Side-chain choices in a minibinder for carboxylesterase BioH

Target, carboxylesterase BioH from Pseudomonadaceae: MRETLILLPGWGLDGALLQPLAKALGGDMQVQVPALPRLSSAAAADWLDELDTRLPHDCWLAGWSLGGMLAAALAARRGKRCRGLITLASNACFVASDTWPTAMPARTYSAFYEGCQDNAGATLKRFAMLCAQGGADARGLSRQLQSHLSTSDESALLAGLRLLASLDNRAALAAYNGPQLHLLAEQDALVPAAAGDALLALLPAGEVDVLEECGHAFVREQADALAVLMLDFIREVSDV

Starting minibinder, 72 residues: SKVRRVTKDTSSFNAALIGIARARADEILESGDRREYRYFKRRYKRKSKGISPAVAEILREFLEELERRFER

The two are predicted to dock like this:
Amino acid sequence: MRETLILLPGWGLDGALLQPLAKALGGDMQVQVPALPRLSSAAAADWLDELDTRLPHDCWLAGWSLGGMLAAALAARRGKRCRGLITLASNACFVASDTWPTAMPARTYSAFYEGCQDNAGATLKRFAMLCAQGGADARGLSRQLQSHLSTSDESALLAGLRLLASLDNRAALAAYNGPQLHLLAEQDALVPAAAGDALLALLPAGEVDVLEECGHAFVREQADALAVLMLDFIREVSDV
Amino acid sequence: SKVRRVTKDTSSFNAALIGIARARADEILESGDRREYRYFKRRYKRKSKGISPAVAEILREFLEELERRFER
């Protein structure tokens, strides 16, 4: 019987973007790619309560970007009822602070948030371009991502951005004792690869890898390579 | 596609670990939260495999500072 793996999508993009990765994992795992909650609340507890209610227990939790941050927080909440955690292009804090400088500068985030308030549609397109930046074919990748833009209303998009800025997983990552794998992209314009050292320093046990010559959307561009890394980790952990 | 493992034997890892532990110790000192002190103590009382002796000494100093506040 194949184990279940939950693969949570990121902000602003439809989970269908992750189907190549889900397919690559699907030979060995029962993969689910659920939609993120569509809430106007930015309270992390509200998002986690909905996910905890809707998602099966005793499975692997994984996610991309915001989805990885939610997976990490949920893993810590579930403890031994989570088989393990894998994040893809996720940080402990998305926005930089004095105590977590390896993240998006606060002024950059604020400009992005304000842009979304002014024109959510244009901001989603710009987000797709930023996600594609650093990939091998950034223009082609950007067009693929733009075919997957979220159809959520402005209220839900803004709530997701506020959540992205307010989530702080430092305690959650330090407290979760199950297996952890954190995969970062070397040329990620949104989550700096330099966060990898700080992430590793938080972990009680676990691994951090950086994929070279790719950006934030490596979940699309490098789906097969990511699946190999994820499955190797899962198998290694499962060998008793 | 080339993959690089992040390791504990670099100066950037050492700086990150020291910075995280310092900030955490400061938060605990300010809050006086005994539960958070106990978590810090458990995490840093025994150094993780692969941490340099110099870094381990610095972490022990942070722990001793907390012990003076929370232990009599």
């Amino acid at each position: 019987m194949r184990e279940t793996l939950i693969l949570l999508p990121g902000w602003g993009l439809d989970g269908a973007l992750l189907q190549p990765l889900a397919k690559a994992l699907g030979g060995d795992m029962q993969v689910q790619v659920p939609a993120l909650p569509r809430l106007s609340s930015a309270a992390a507890a509200d998002w986690l309560d909905e996910l905890d209610t809707r998602l099966p227990h005793d499975c692997w939790l994984a996610g991309w970007s915001l989805g990885g941050m939610l997976a990490a927080a949920l893993a810590a909440r579930r403890g031994k009822r989570c088989r393990g955690l894998i994040t893809l292009a996720s940080n402990a804090c998305f926005v930089a602070s004095d105590t977590w400088p390896t993240a998006m500068p606060a002024r950059t985030y604020s400009a992005f948030y304000e842009g979304c308030q002014d024109n959510a549609g244009a901001t989603l397109k710009r987000f797709a371009m930023l996600c594609a930046q650093g990939g091998a074919d950034a223009r082609g990748l950007s067009r693929q991502l733009q075919s997957h833009l979220s159809t959520s209303d402005e209220s839900a998009l803004l709530a997701g951005l506020r959540l992205l800025a307010s989530l702080d997983n430092r305690a959650a990552l330090a407290a979760y004792n199950g297996p952890q794998l954190h995969l970062l992209a070397e040329q990620d314009a949104l989550v700096p690869a330099a966060a990898g050292d700080a992430l590793l320093a938080l972990l009680p046990a676990g691994e951090v890898d950086v994929l070279e010559e790719c950006g934030h959307a490596f979940v699309r561009e490098q789906a097969d390579a990511l699946a190999v890394l994820m499955l190797d980790f899962i198998r290694e952990v499962s060998d008793v | 596609s080339k993959v690089r493992r992040v390791t504990k034997d670099t100066s950037s890892f050492n700086a990150a670990l020291i910075g995280i532990a310092r900030a955490r110790a400061d938060e605990i000192l300010e809050s006086g939260d005994r539960r958070e002190y106990r978590y810090f103590k458990r995490r840093y009382k025994r150094k993780s495999k692969g941490i340099s002796p110099a870094v381990a000494e610095i972490l022990r100093e942070f722990l001793e500072e907390l012990e003076r506040r929370f232990e009599r």

The site combines a target strand, Glu207 to Leu211, with a helix carrying Asp197, Leu200 and Ala201 and the loop between them. The binder's N-terminal segment pairs with that strand through backbone hydrogen bonds. Its first helix lies against the target helix, and its second reaches the start of the loop. Every residue below numbered above 72 is the target's, and the rest are the binder's. All structures and binding outcomes here come from computation, not measurement.

Q: What does Arg43 to Trp do in the binder's second helix?

A: Predicted binding is greatly improved, and this variant becomes the running best. Arginine hydrogen-bonds to the target backbone at Ala201, Leu202 and Leu203. Tryptophan keeps the Leu202 bond and rests against Ala174 and Pro204, while binder Arg46 gains contact with Asn177 and Pro204. The broad ring probably helps by covering nonpolar surface.

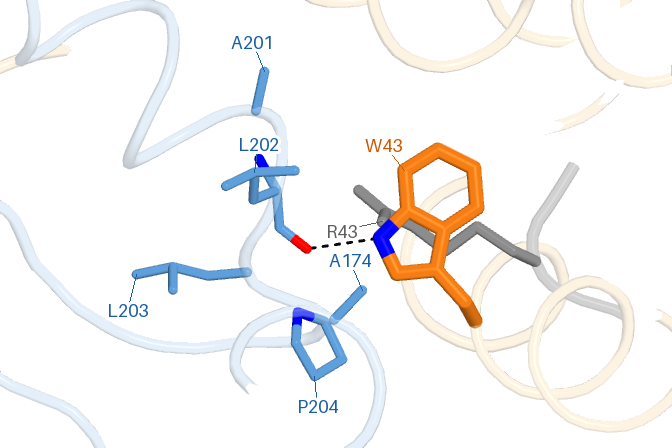
Arg43 to Trp, with the old side chain gray, the new one orange, and target Ala174 and Ala201 through Pro204 blue. Here and below, any dashes link polar atoms that lie close in one sampled model; the text counts only contacts that most of the models share.

Q: How does Ile20 to Leu fare in the first helix?

A: It scores far below the running best, so Ile20 stays. Both isomers touch target Trp100, Ala198 and Leu202, and the contacts leave the drop unexplained.

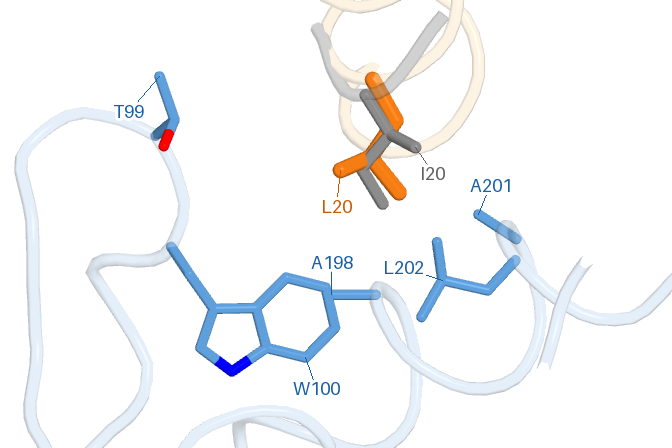
Ile20 to Leu beside target Trp100, Ala198 and Leu202.

Q: What about Ser1 to Tyr, at the binder's N-terminus?

A: Predicted binding is essentially unchanged, and Ser1 is retained. A hydrogen bond to target Gln222 gives way to ring contacts with Ala225 and Leu229, and binder Val3 reaches Leu211. The loss and gains may cancel.

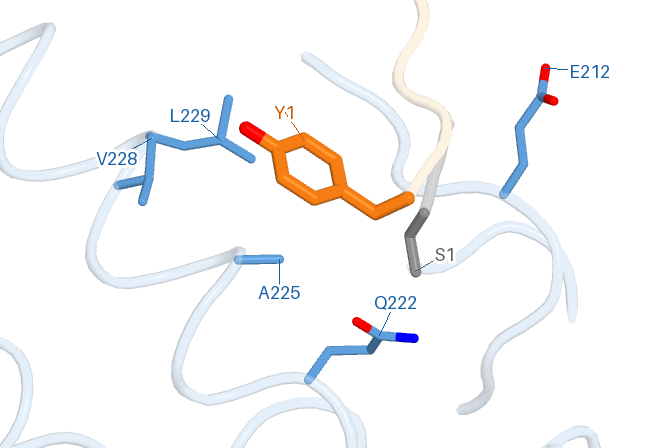
Ser1 to Tyr with target Gln222, Ala225 and Leu229.

Q: What follows from Lys47 to Met in the second helix?

A: The variant is a better predicted binder and becomes the running best. Lysine hydrogen-bonds to the target backbone at Leu200, Ala201 and Leu203, whereas methionine nestles against Ala201, Leu203 and Pro204. Binder Lys8 picks up bonds to the backbone of Leu203 and Pro204, though Ile20 leaves Leu202. A flexible nonpolar chain seems to suit this spot, with Lys8 taking over the polar role.

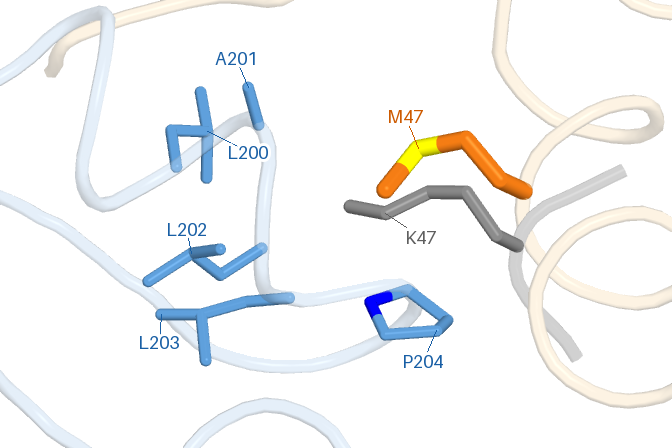
Lys47 to Met against target Leu200 through Pro204.

Q: How does Phe13 to Pro affect the design?

A: Predicted binding is sharply reduced, and Phe13 stays. From the first helix, phenylalanine covers target Leu200 and Ala201. With proline, the binder cannot be placed reliably, so its contacts are unknown. Losing the ring and disturbing the helix could both contribute.

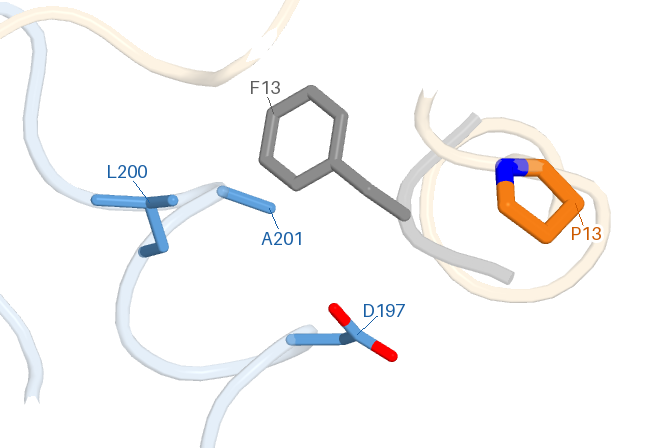
Phe13 to Pro, overlaid on the earlier design's pose, near target Asp197, Leu200 and Ala201.

Q: What does Lys8 to Asn do in the loop before the first helix?

A: It is predicted to bind much worse and is dropped. Lysine lies along target Leu200 and bonds to the backbone of Leu203 and Pro204, while asparagine only grazes Leu200. The binder moves, its first helix losing contacts with Asp197 and gaining Pro204 and Ala205. Asparagine is probably too short to replace lysine's bonds.

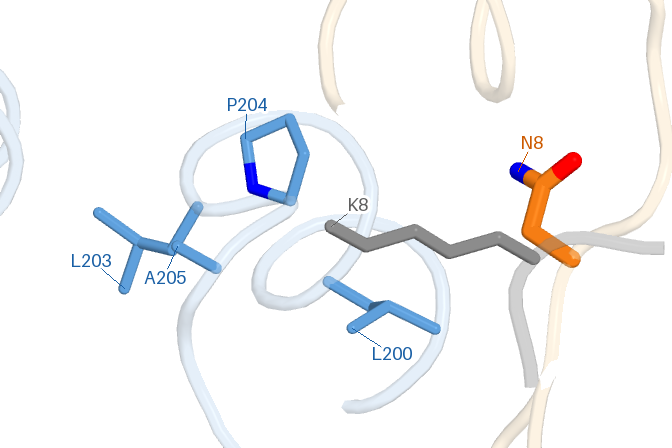
Lys8 to Asn near target Leu200, Leu203 and Pro204.

Q: And Glu27 to His, farther along the first helix?

A: This variant scores below the running best, so Glu27 remains. Either residue makes only marginal contact with target Thr99, which explains little. The cost may be indirect: binder Trp43 loses Pro204 and switches its hydrogen bond from Leu202 to Ala201, and Met47 loses Leu203.

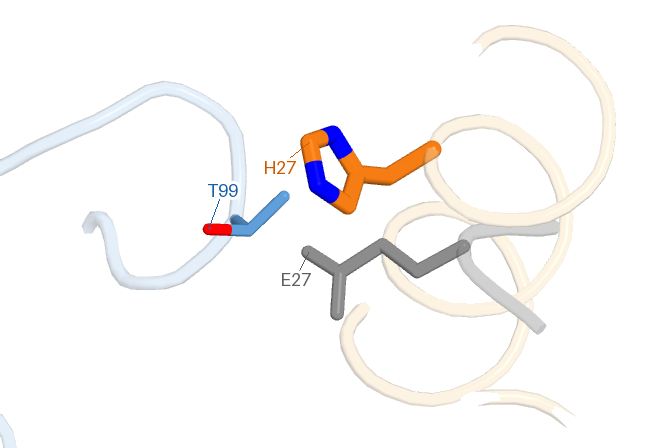
Glu27 to His beside target Thr99.

Q: What happens with Phe13 to Tyr?

A: Predicted binding is reduced, and the mutation is not kept. Both rings meet target Leu200 and Ala201. The first helix gains some contact, but binder Lys8 loses its bonds to the Leu203 and Pro204 backbone. The added hydroxyl may disturb that neighboring arrangement.

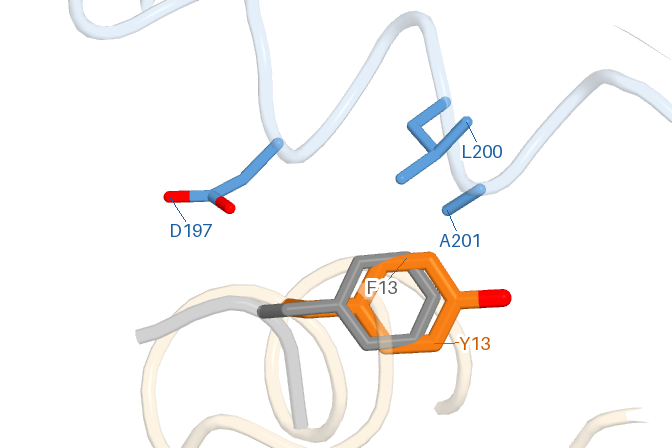
Phe13 to Tyr with target Asp197, Leu200 and Ala201.

Q: How does Met47 to Phe compare?

A: It is a far poorer predicted binder, so Met47 stays. The ring keeps methionine's target partners and adds Leu202. However, binder Lys8 loses its bond to Leu203, and Trp43 loses both its Leu202 bond and its Pro204 contact. A rigid ring probably crowds neighbors that methionine accommodates.

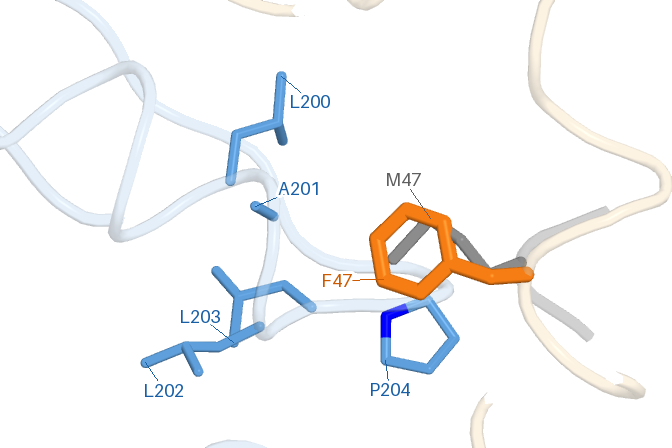
Met47 to Phe against target Leu200 through Pro204.

Q: What comes of Gly50 to Arg in the second helix?

A: It scores above the running best and takes its place. Glycine has no consistent target contact, while arginine forms salt bridges with Glu207 and Asp209 and hydrogen-bonds to the Val208 backbone. Binder Arg5 gives up its bridges to those same acids, and the binder settles into a new pose. Lys8 now touches Asp197 and Ala201, Phe13 reaches Pro204, and Arg46 sits by Glu207 and Glu236. The gain plausibly comes from matching the basic second helix to this acidic surface.

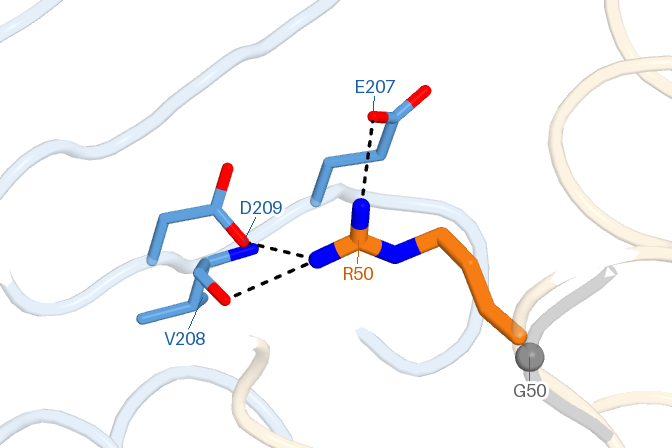
Gly50 to Arg, with the old binder overlaid on the new pose, at target Glu207, Val208 and Asp209.

Q: What does Val6 to Leu do just after the binder's strand?

A: Predicted binding stays about level, and Val6 is kept. Leucine trades target Asp197 and Leu200 for Gly196 and Val210, preserving the contact and backbone hydrogen bond with Val208. That side-chain-independent bond may explain the tolerance.

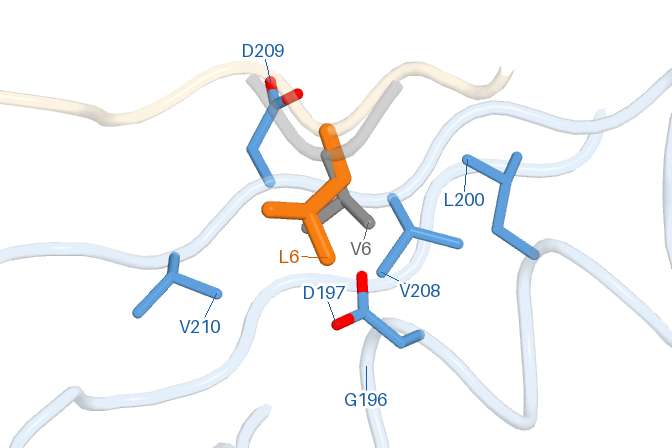
Val6 to Leu among target Gly196, Asp197, Leu200, Val208 and Val210.

Q: How does Arg46 to Pro fare in the second helix?

A: It scores far below the running best and is set aside. Arginine forms salt bridges with target Glu207 and Glu236 and lies against Phe233, whereas proline touches only Pro204. The binder shifts, with Arg5 returning to Glu207 and Asp209 and Lys8 and Phe13 losing their recently gained contacts. The lost bridges are a likely cause, perhaps compounded by helix strain.

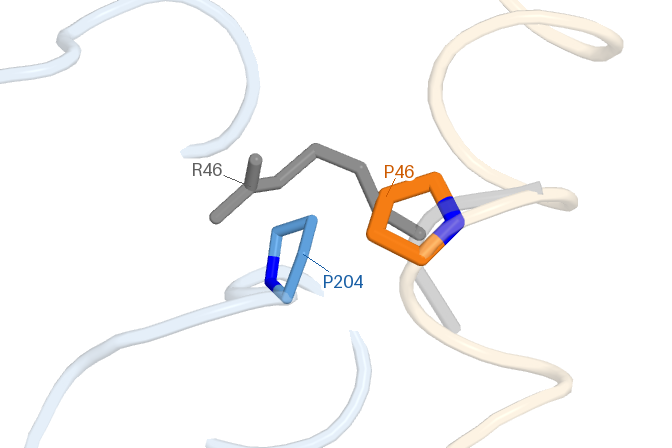
Arg46 to Pro near target Pro204, with the old binder overlaid on the new pose.

Q: What about Arg46 to Tyr?

A: Predicted binding is greatly reduced, so Arg46 stays. Tyrosine contacts target Pro204 and Ala205 and bonds to the Pro204 backbone, but arginine's salt bridges are gone and the binder shifts similarly. Since helices tolerate tyrosine, the missing charge looks like the common factor.

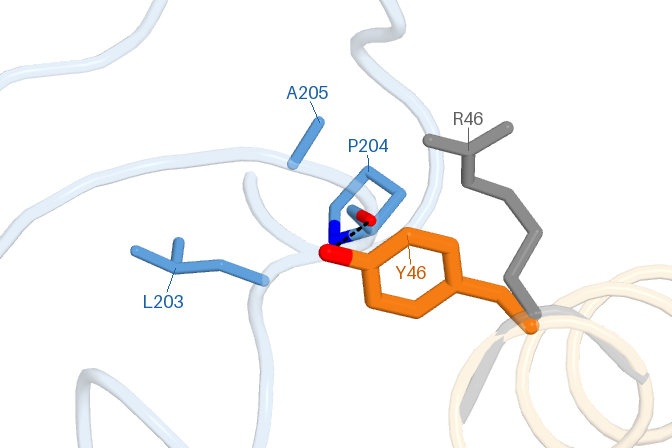
Arg46 to Tyr near target Leu203, Pro204 and Ala205, with the old binder overlaid on the new pose.

Q: What is the effect of Phe13 to Arg?

A: The variant is predicted to bind worse and is not carried forward. Arginine keeps the ring's contacts with target Leu200 and Pro204 and adds a bond to the Pro204 backbone, but binder Lys8 loses Leu200 and Ala201. The new bond apparently cannot make up for a nonpolar ring on this hydrophobic patch.

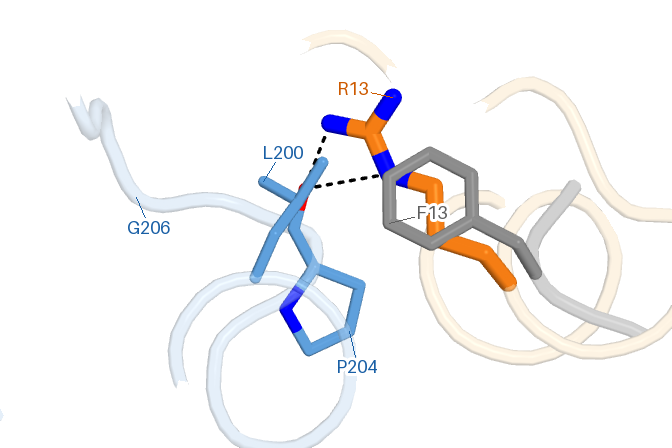
Phe13 to Arg with target Leu200, Pro204 and Gly206.

Q: How does Arg46 to Trp turn out?

A: It is a much poorer predicted binder, leaving the running best unchanged. Tryptophan merely brushes target Pro204 in place of arginine's hold on Glu207, Phe233 and Glu236, and the binder moves again. Bulk seems no substitute for a long, positively charged side chain.

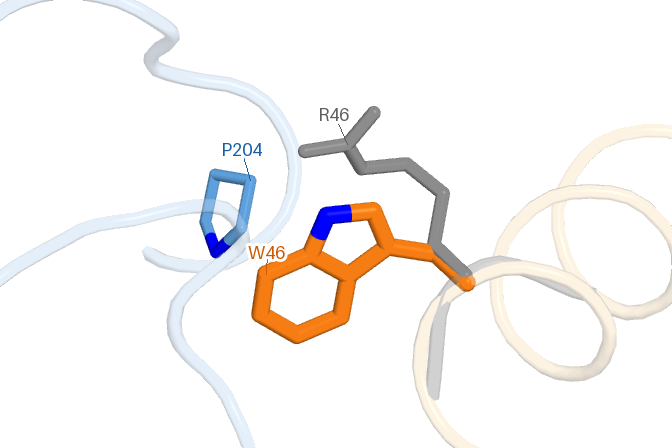
Arg46 to Trp near target Pro204, with the old binder overlaid on the new pose.

Q: What does Phe13 to Gly do?

A: Predicted binding is strongly reduced, and Phe13 remains. Glycine leaves target Leu200 and scarcely reaches Pro204. Binder Ala16 gains Pro204 and Lys49 bridges to Glu236, evidently without compensating. Removing the ring probably exposes the patch and may loosen the helix.

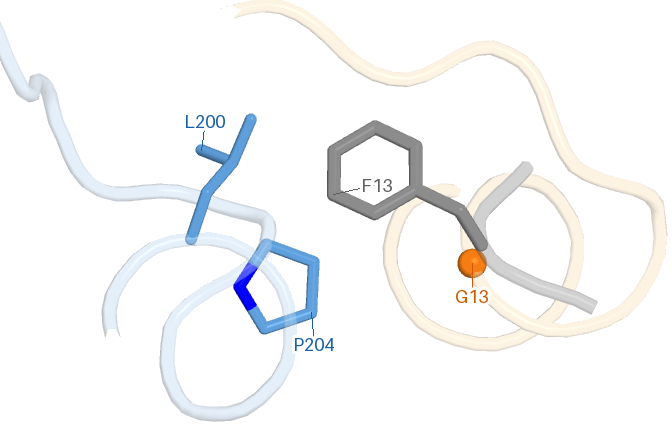
Phe13 to Gly beside target Leu200 and Pro204.

Q: How does Ile20 to Val compare?

A: It scores below the running best, so Ile20 stays. In this pose isoleucine rests on target Pro204, while valine only skims Pro204 and Ala205. Being a carbon shorter, it probably lacks the reach.

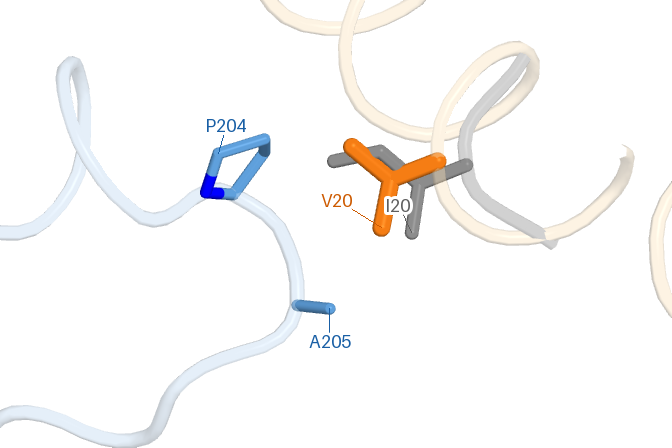
Ile20 to Val near target Pro204 and Ala205.

The best design overall carries Arg43 to Trp, Lys47 to Met and Gly50 to Arg. It is predicted to bind far better than the start, with a confidently modelled interface.

Its sequence: SKVRRVTKDTSSFNAALIGIARARADEILESGDRREYRYFKRWYKRMSKRISPAVAEILREFLEELERRFER

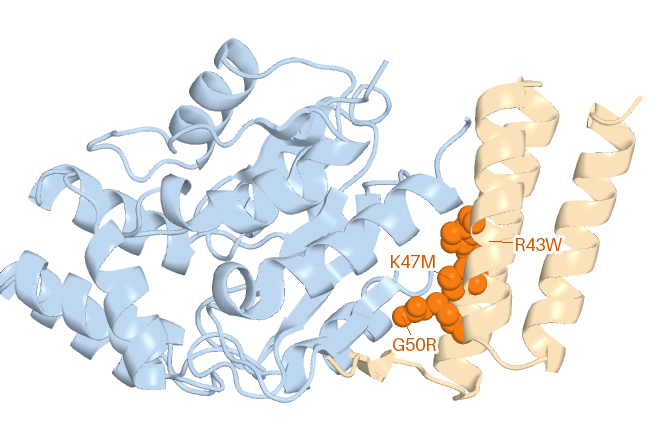
The whole final complex, with the target pale blue, the binder pale orange, and binder Trp43, Met47 and Arg50 as orange spheres.

Against this target, the predictions favor backbone pairing from binder Lys2, Arg4 and Val6 to target Glu212, Val210 and Val208, with some side-chain latitude at positions 1 and 6. They favor nonpolar cover for target Leu200, Pro204 and Ala205: phenylalanine at 13, isoleucine at 20, tryptophan at 43 and flexible methionine at 47, alongside Leu17 and a long lysine at 8. For the acidic target residues Glu207, Asp209 and Glu236, they favor arginines at 46 and 50.

The predictions argue against proline or aromatic rings at 46, a rigid ring at 47, and removing the ring or adding polarity at 13. They also disfavor asparagine at 8, histidine at 27, and even leucine or valine at 20. An added contact is best judged together with what the neighboring side chains lose.